Student: The target is a STAS/SEC14 domain-containing protein, and the site is a surface of strands, helices and loops, faced by a helical minibinder of 74 residues.

Target sequence: MFKYRYAIEYKADFNEVILDLGIDSSLKNGYLITNSLGSDIFGDSATIQEEVGKLIELLKGKIKLYEGGGNVNLIRSDKFFTNFEDIFAEDDEENRTCEIEKVEYVKILLLWAKENFKYKSQRGVIMKEEAEGALDWIKKIHIEICEIERQQVEW

Starting binder: SRAERFLEQMRRAHELLDEVAEALARGDEEGYRDFFERLLERVPDKYVLAKAVAKAGHELGDRNASRLLREVAR

How do they meet?

Tutor: All structures and binding outcomes here are computed, not measured. The binder's first helix lies against target Y31, K11, I18 and F14. Its third helix stretches from target D86 and F88 to F42 and D44, and its fourth meets G70, N71 and I87. This design is the baseline until a candidate improves on it and takes its place.

Student: Is a candidate with R to E at position 2 and F to N at position 6 a better binder?

Tutor: No, it is predicted to be far poorer. Binder R2 hydrogen-bonds to target Y31 and rests against it, while binder F6 grazes target I18, T34 and N35. With both replaced, no reliable bound arrangement emerges, and neither change can be blamed alone.

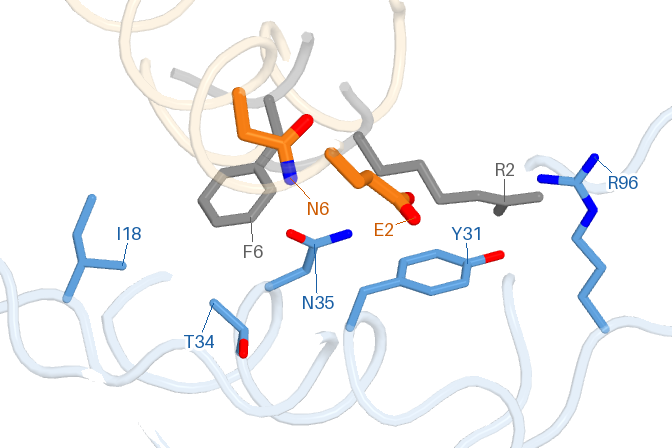
R to E at position 2 and F to N at position 6, with old side chains gray, new ones orange and target residues, including Y31 and N35, blue. Only one of the repeated predictions is pictured each time, with dashes for its possible hydrogen bonds; the description keeps to bonds found in a majority of the models.

Student: Does Y to E at position 47 improve recognition of the target?

Tutor: No, predicted recognition worsens sharply. The tyrosine, in the third helix, lies against target D86 and F88 and hydrogen-bonds to D86. Glutamate leaves the binder's placement uncertain, plausibly because it removes the ring and brings a negative charge toward an aspartate.

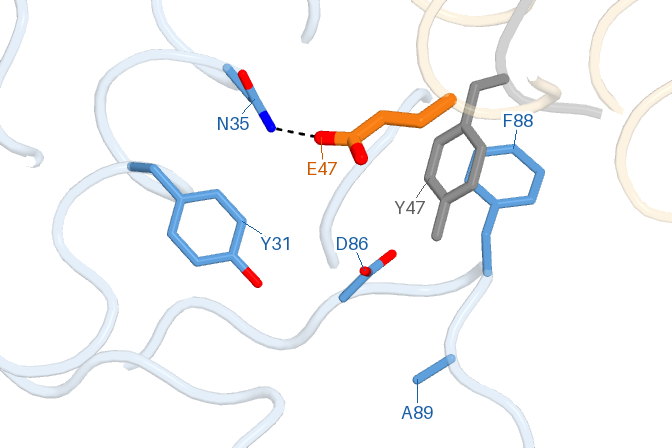
Y to E at position 47, beside target D86 and F88.

Student: Would H to R at position 58 with S to T at position 66 compromise the binder's hold?

Tutor: Yes, severely, in the prediction. Binder H58 touches target F42 and hydrogen-bonds to D44, while binder S66 hydrogen-bonds to target N71. The candidate has no dependable bound structure, so the two effects cannot be separated.

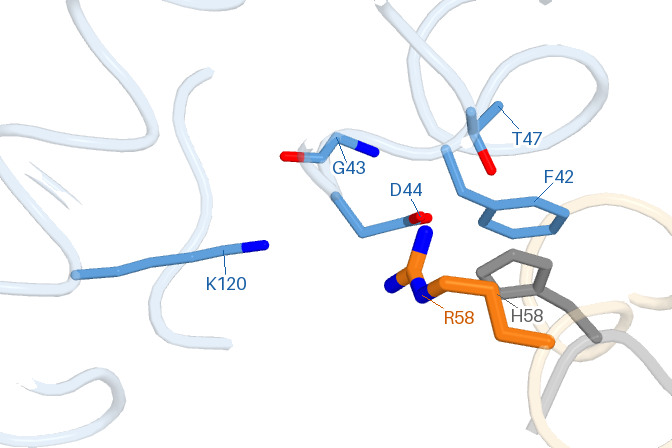
H to R at position 58, laid onto the baseline's pose near target F42 and D44.

Student: Is S to R at position 66 worth pursuing?

Tutor: No, it is expected to bind far worse, with no clear docking position. Serine's short hydroxyl group reaches target N71 from the fourth helix, and a long, charged arginine probably cannot reproduce that close fit.

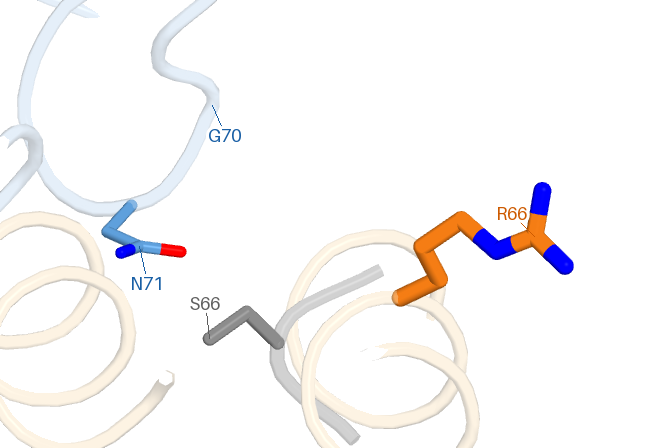
S to R at position 66, laid onto the baseline's pose near target G70 and N71.

Student: Do A to G at position 54 and H to N at position 58 improve complementarity?

Tutor: No, modelled binding worsens greatly, and the binder's location becomes unclear. Glycine removes the methyl group resting on target N71 and may loosen the third helix. Asparagine removes the ring that meets target F42 and D44. Either could matter.

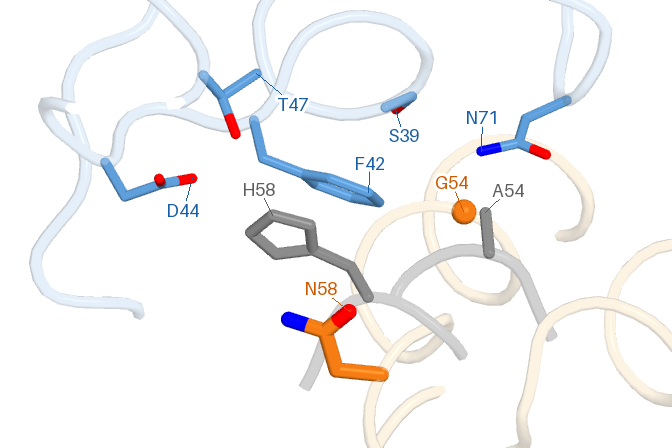
A to G at position 54 and H to N at position 58, near target F42, D44 and N71.

Student: Does binding rise after R to H at position 2?

Tutor: Yes, predicted binding rises, and this becomes the baseline. Histidine still rests on target Y31, though the hydrogen bond goes, and binder M10 gains contact with target E16. Arginine sits near target R96, so a mostly neutral histidine may relieve charge repulsion while preserving the packing.

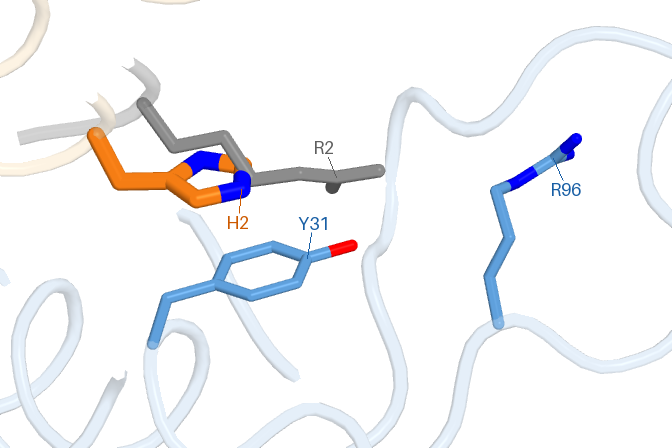
R to H at position 2, beside target Y31 and R96.

Student: Do F to R at position 6 and R to Y at position 70 make a better binder?

Tutor: No, a much poorer one is predicted. In this baseline, binder F6 lies against target Y31, T34 and N35; arginine gives up N35 but forms a salt bridge with target D20. Tyrosine at 70 keeps target I87 but loses the hydrogen bond to the backbone of G70. Contacts made by binder M10, R11 and K51 also go, so the new salt bridge apparently cannot cover the losses.

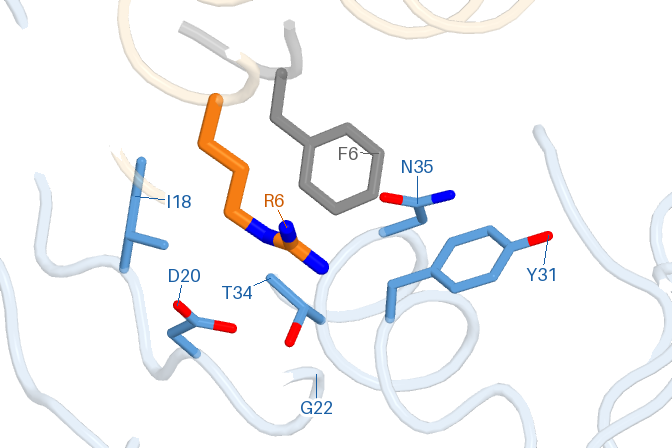
F to R at position 6, near target D20, Y31, T34 and N35.

Student: Do M to R at position 10 and A to E at position 54 improve recognition?

Tutor: No, computed recognition is far worse, and no trustworthy complex forms. Binder M10 nestles against target F14, E16 and I18, and binder A54 against target N71. Glutamate may crowd the alanine's spot, but this pair does not isolate it.

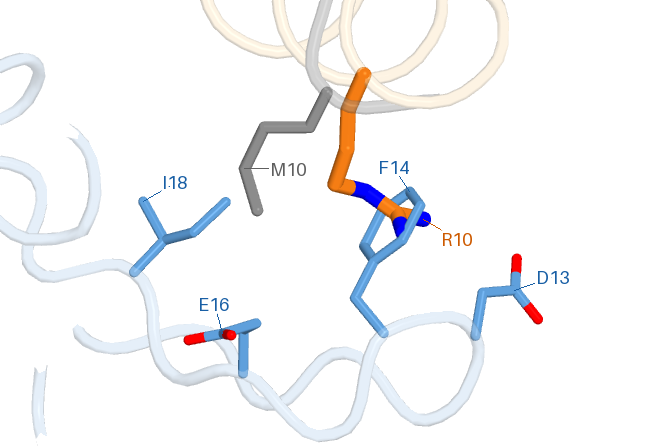
M to R at position 10, laid onto the baseline's pose near target F14, E16 and I18.

Student: Would A to G at position 3 compromise the hold?

Tutor: Yes, the modelled hold weakens greatly. Alanine touches target D20, whereas glycine makes no lasting contact. Binder F6 also loses target Y31 and N35, and binder L7 loses target K11, suggesting that flexible glycine unsettles the start of the first helix.

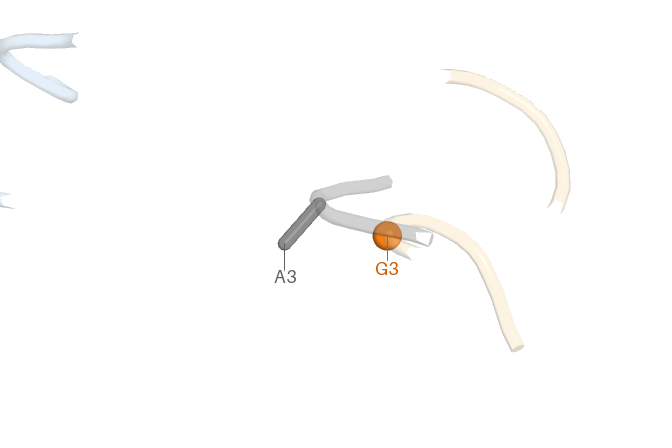
A to G at position 3, with the old binder laid onto the new pose.

Student: Is Q to T at position 9 worth pursuing?

Tutor: No, it is predicted to bind worse. Glutamine only brushes target N35, and threonine has no steady partner. Nearby, binder M10 and R11 lose target E16 and F14, respectively. Threonine branches close to the backbone and suits helices less well, so the effect may be indirect.

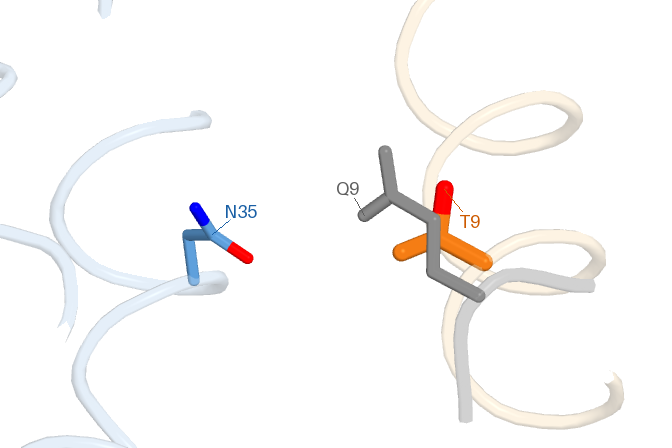
Q to T at position 9, near target N35.

Student: Does R to V at position 70 improve complementarity?

Tutor: No, computed binding is much weaker. Arginine lies along target G70 and I87 and hydrogen-bonds to the G70 backbone. Valine keeps none of this, presumably because it is too short and its side chain cannot donate a hydrogen bond.

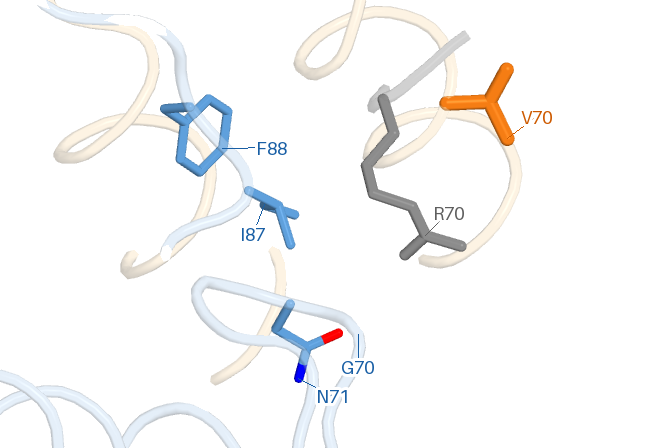
R to V at position 70, near target G70 and I87.

Student: Does binding rise after A to M at position 54?

Tutor: No, it falls steeply in the prediction, leaving no convincing placement. Alanine sits directly against target N71, and methionine probably needs more room than is available there.

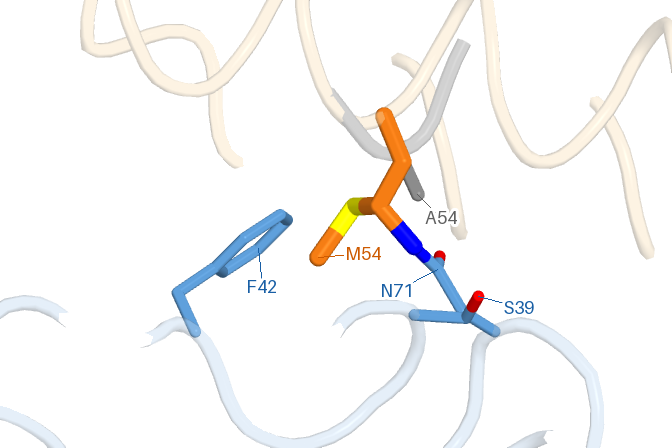
A to M at position 54, near target S39, F42 and N71.

Student: Is the candidate with H to F at position 14 and K to I at position 55 better than the baseline?

Tutor: No, it is modelled as a far poorer binder. Either ring at binder position 14 touches the target's F14. Binder K55 forms a salt bridge with target E16 and leans on F42, whereas isoleucine only skims target G38 and F42. Binder F6, M10 and R11 lose contacts too. The missing salt bridge may contribute, but the changes are not separated here.

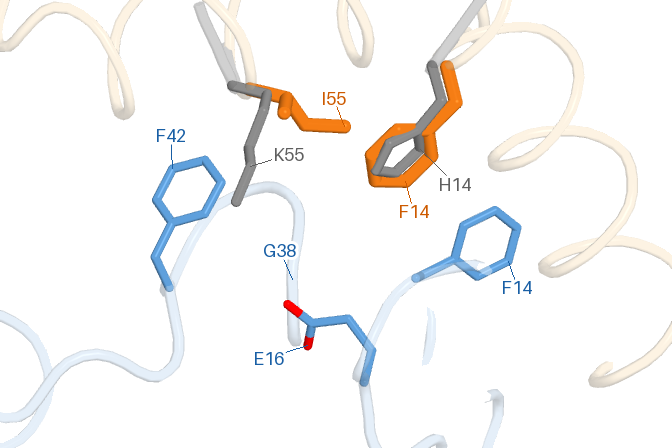
H to F at position 14 and K to I at position 55, near target F14, E16 and F42.

Student: Does H to I at position 58 improve recognition?

Tutor: No, predicted recognition is much worse. Isoleucine keeps the contact with target F42 but cannot hydrogen-bond to D44. Hydrophobic packing alone seems insufficient here.

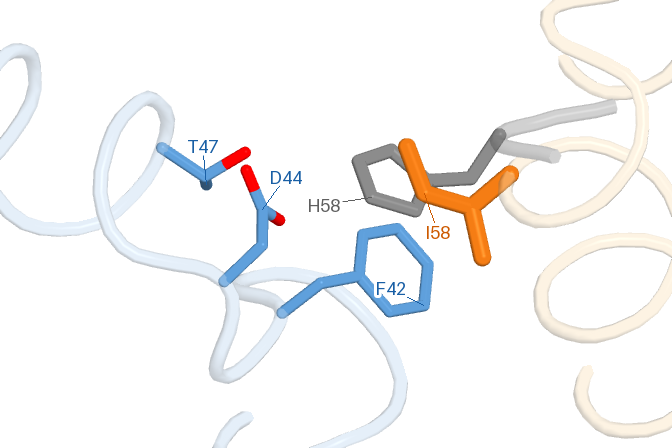
H to I at position 58, beside target F42, D44 and T47.

Student: Would M to K at position 10 compromise the hold?

Tutor: Unlikely; the hold is predicted to tighten, and K10 joins H2 in the baseline. Lysine gives up target I18, keeps F14 and turns the contact with E16 into a salt bridge. Its hydrocarbon stem and charged tip seem suited to an aromatic ring beside an acid. Binder K51 also shifts, trading its hydrogen bond to target S39 for packing against S39 and V72.

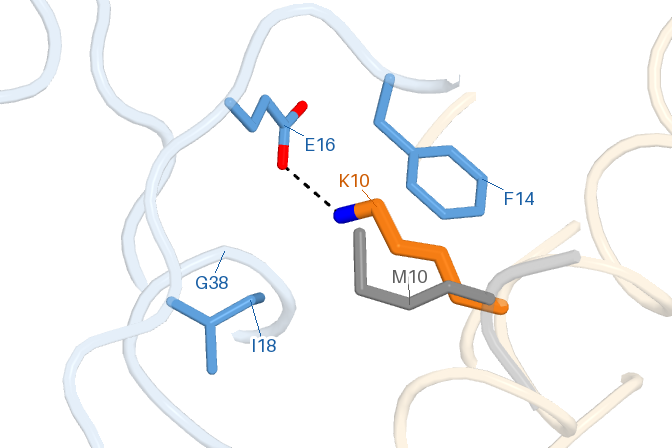
M to K at position 10, beside target F14, E16 and I18.

Student: Is A to H at position 3 with E to R at position 71 worth pursuing?

Tutor: No, it is expected to bind far worse. Alanine now just grazes target D20, while histidine presses against it and hydrogen-bonds to E9. Neither residue at binder position 71 makes steady contact with the target. Binder F6 loses target Y31 and binder K51 loses target V72, but the contacts do not clearly explain so large a drop.

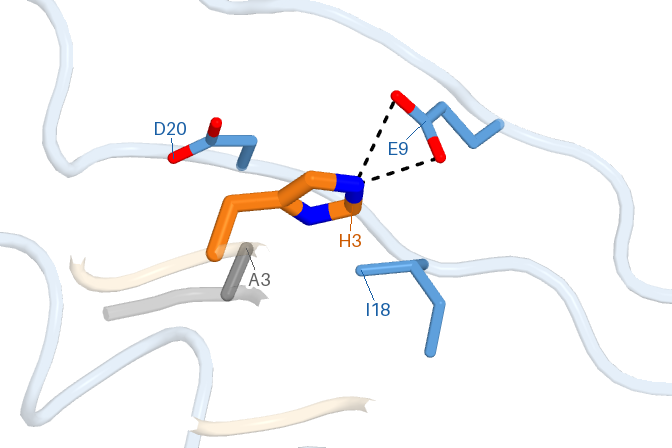
A to H at position 3, near target E9, I18 and D20.

Student: Does K to I at position 55, by itself, improve complementarity?

Tutor: No, modelled binding is about the same, so the baseline keeps lysine. Isoleucine turns a glancing contact with target F42 into a fuller one. In this baseline binder K10 pairs with target E16 and binder K55 no longer does, which may be why the change is tolerated.

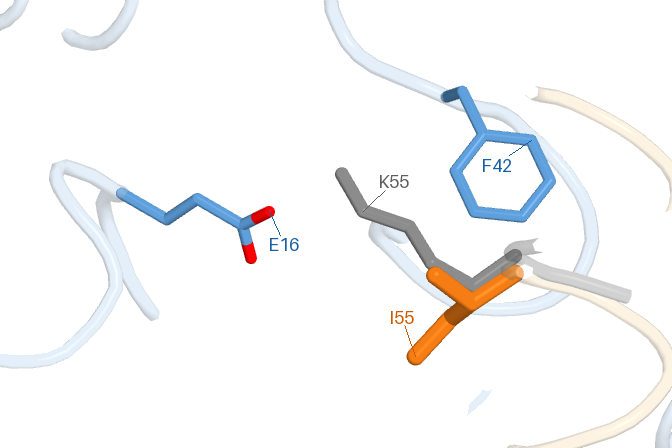
K to I at position 55, near target E16 and F42.

Student: Does binding rise after A to V at position 3 and L to F at position 69?

Tutor: Yes, computed binding rises, and both enter the baseline. Valine settles against target I18 and D20, where alanine hardly reaches D20. Phenylalanine meets target F88, where leucine has no steady contact, and binder A73 now touches F88 too. Both plausibly fill spare space, but neither can take the credit alone.

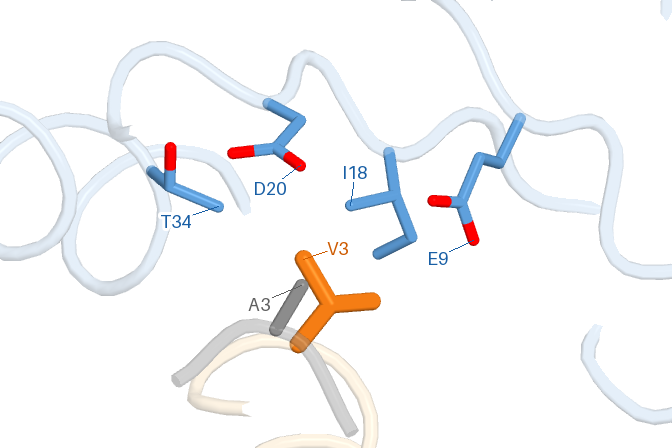
A to V at position 3, near target I18 and D20.

Student: On this baseline, does A to M at position 54 give a better binder?

Tutor: No, a poorer one is predicted. Methionine keeps alanine's contacts with target F42 and N71 and adds D40. The extra contact does not explain the decline, though crowding would fit both candidates with this change.

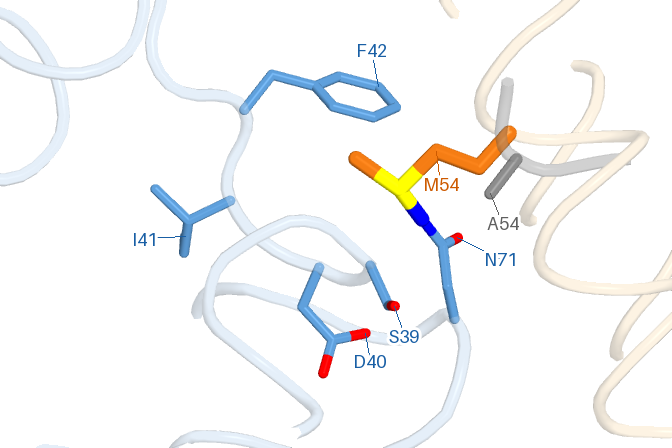
A to M at position 54, near target D40, F42 and N71.

Student: Which design is best overall?

Tutor: The one carrying R to H at position 2, A to V at position 3, M to K at position 10 and L to F at position 69. It is predicted to bind far better than the start, with a confidently modelled interface.

Final binder: SHVERFLEQKRRAHELLDEVAEALARGDEEGYRDFFERLLERVPDKYVLAKAVAKAGHELGDRNASRLFREVAR

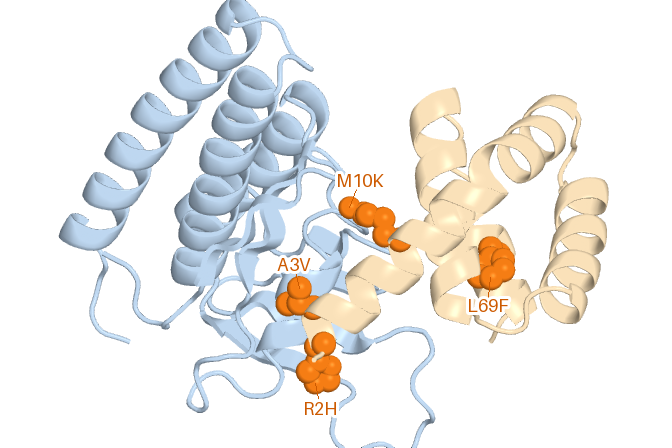
The final complex, with the target pale blue, the binder pale orange and side chains that differ from the start as orange spheres.

Student: What does this target want from a binder?

Tutor: In the first helix, the predictions favor histidine at 2 against target Y31, and lysine at 10 spanning target F14 and E16. They also favor, as a pair, valine at 3 against target I18 and D20 and phenylalanine at 69 against target F88. Binder F6 and L7 supply further packing.

In the third and fourth helices, they favor keeping side chains that hydrogen-bond: tyrosine at 47 for target D86, histidine at 58 for target D44, serine at 66 for target N71, and arginine at 70 for the backbone of target G70. Small alanine suits position 54, while 55 accepts lysine or isoleucine with K10 present.

They disfavor glycine at 3, threonine at 9, an acid at 47, bulk at 54 or 66, and purely hydrophobic replacements at 58 or 70.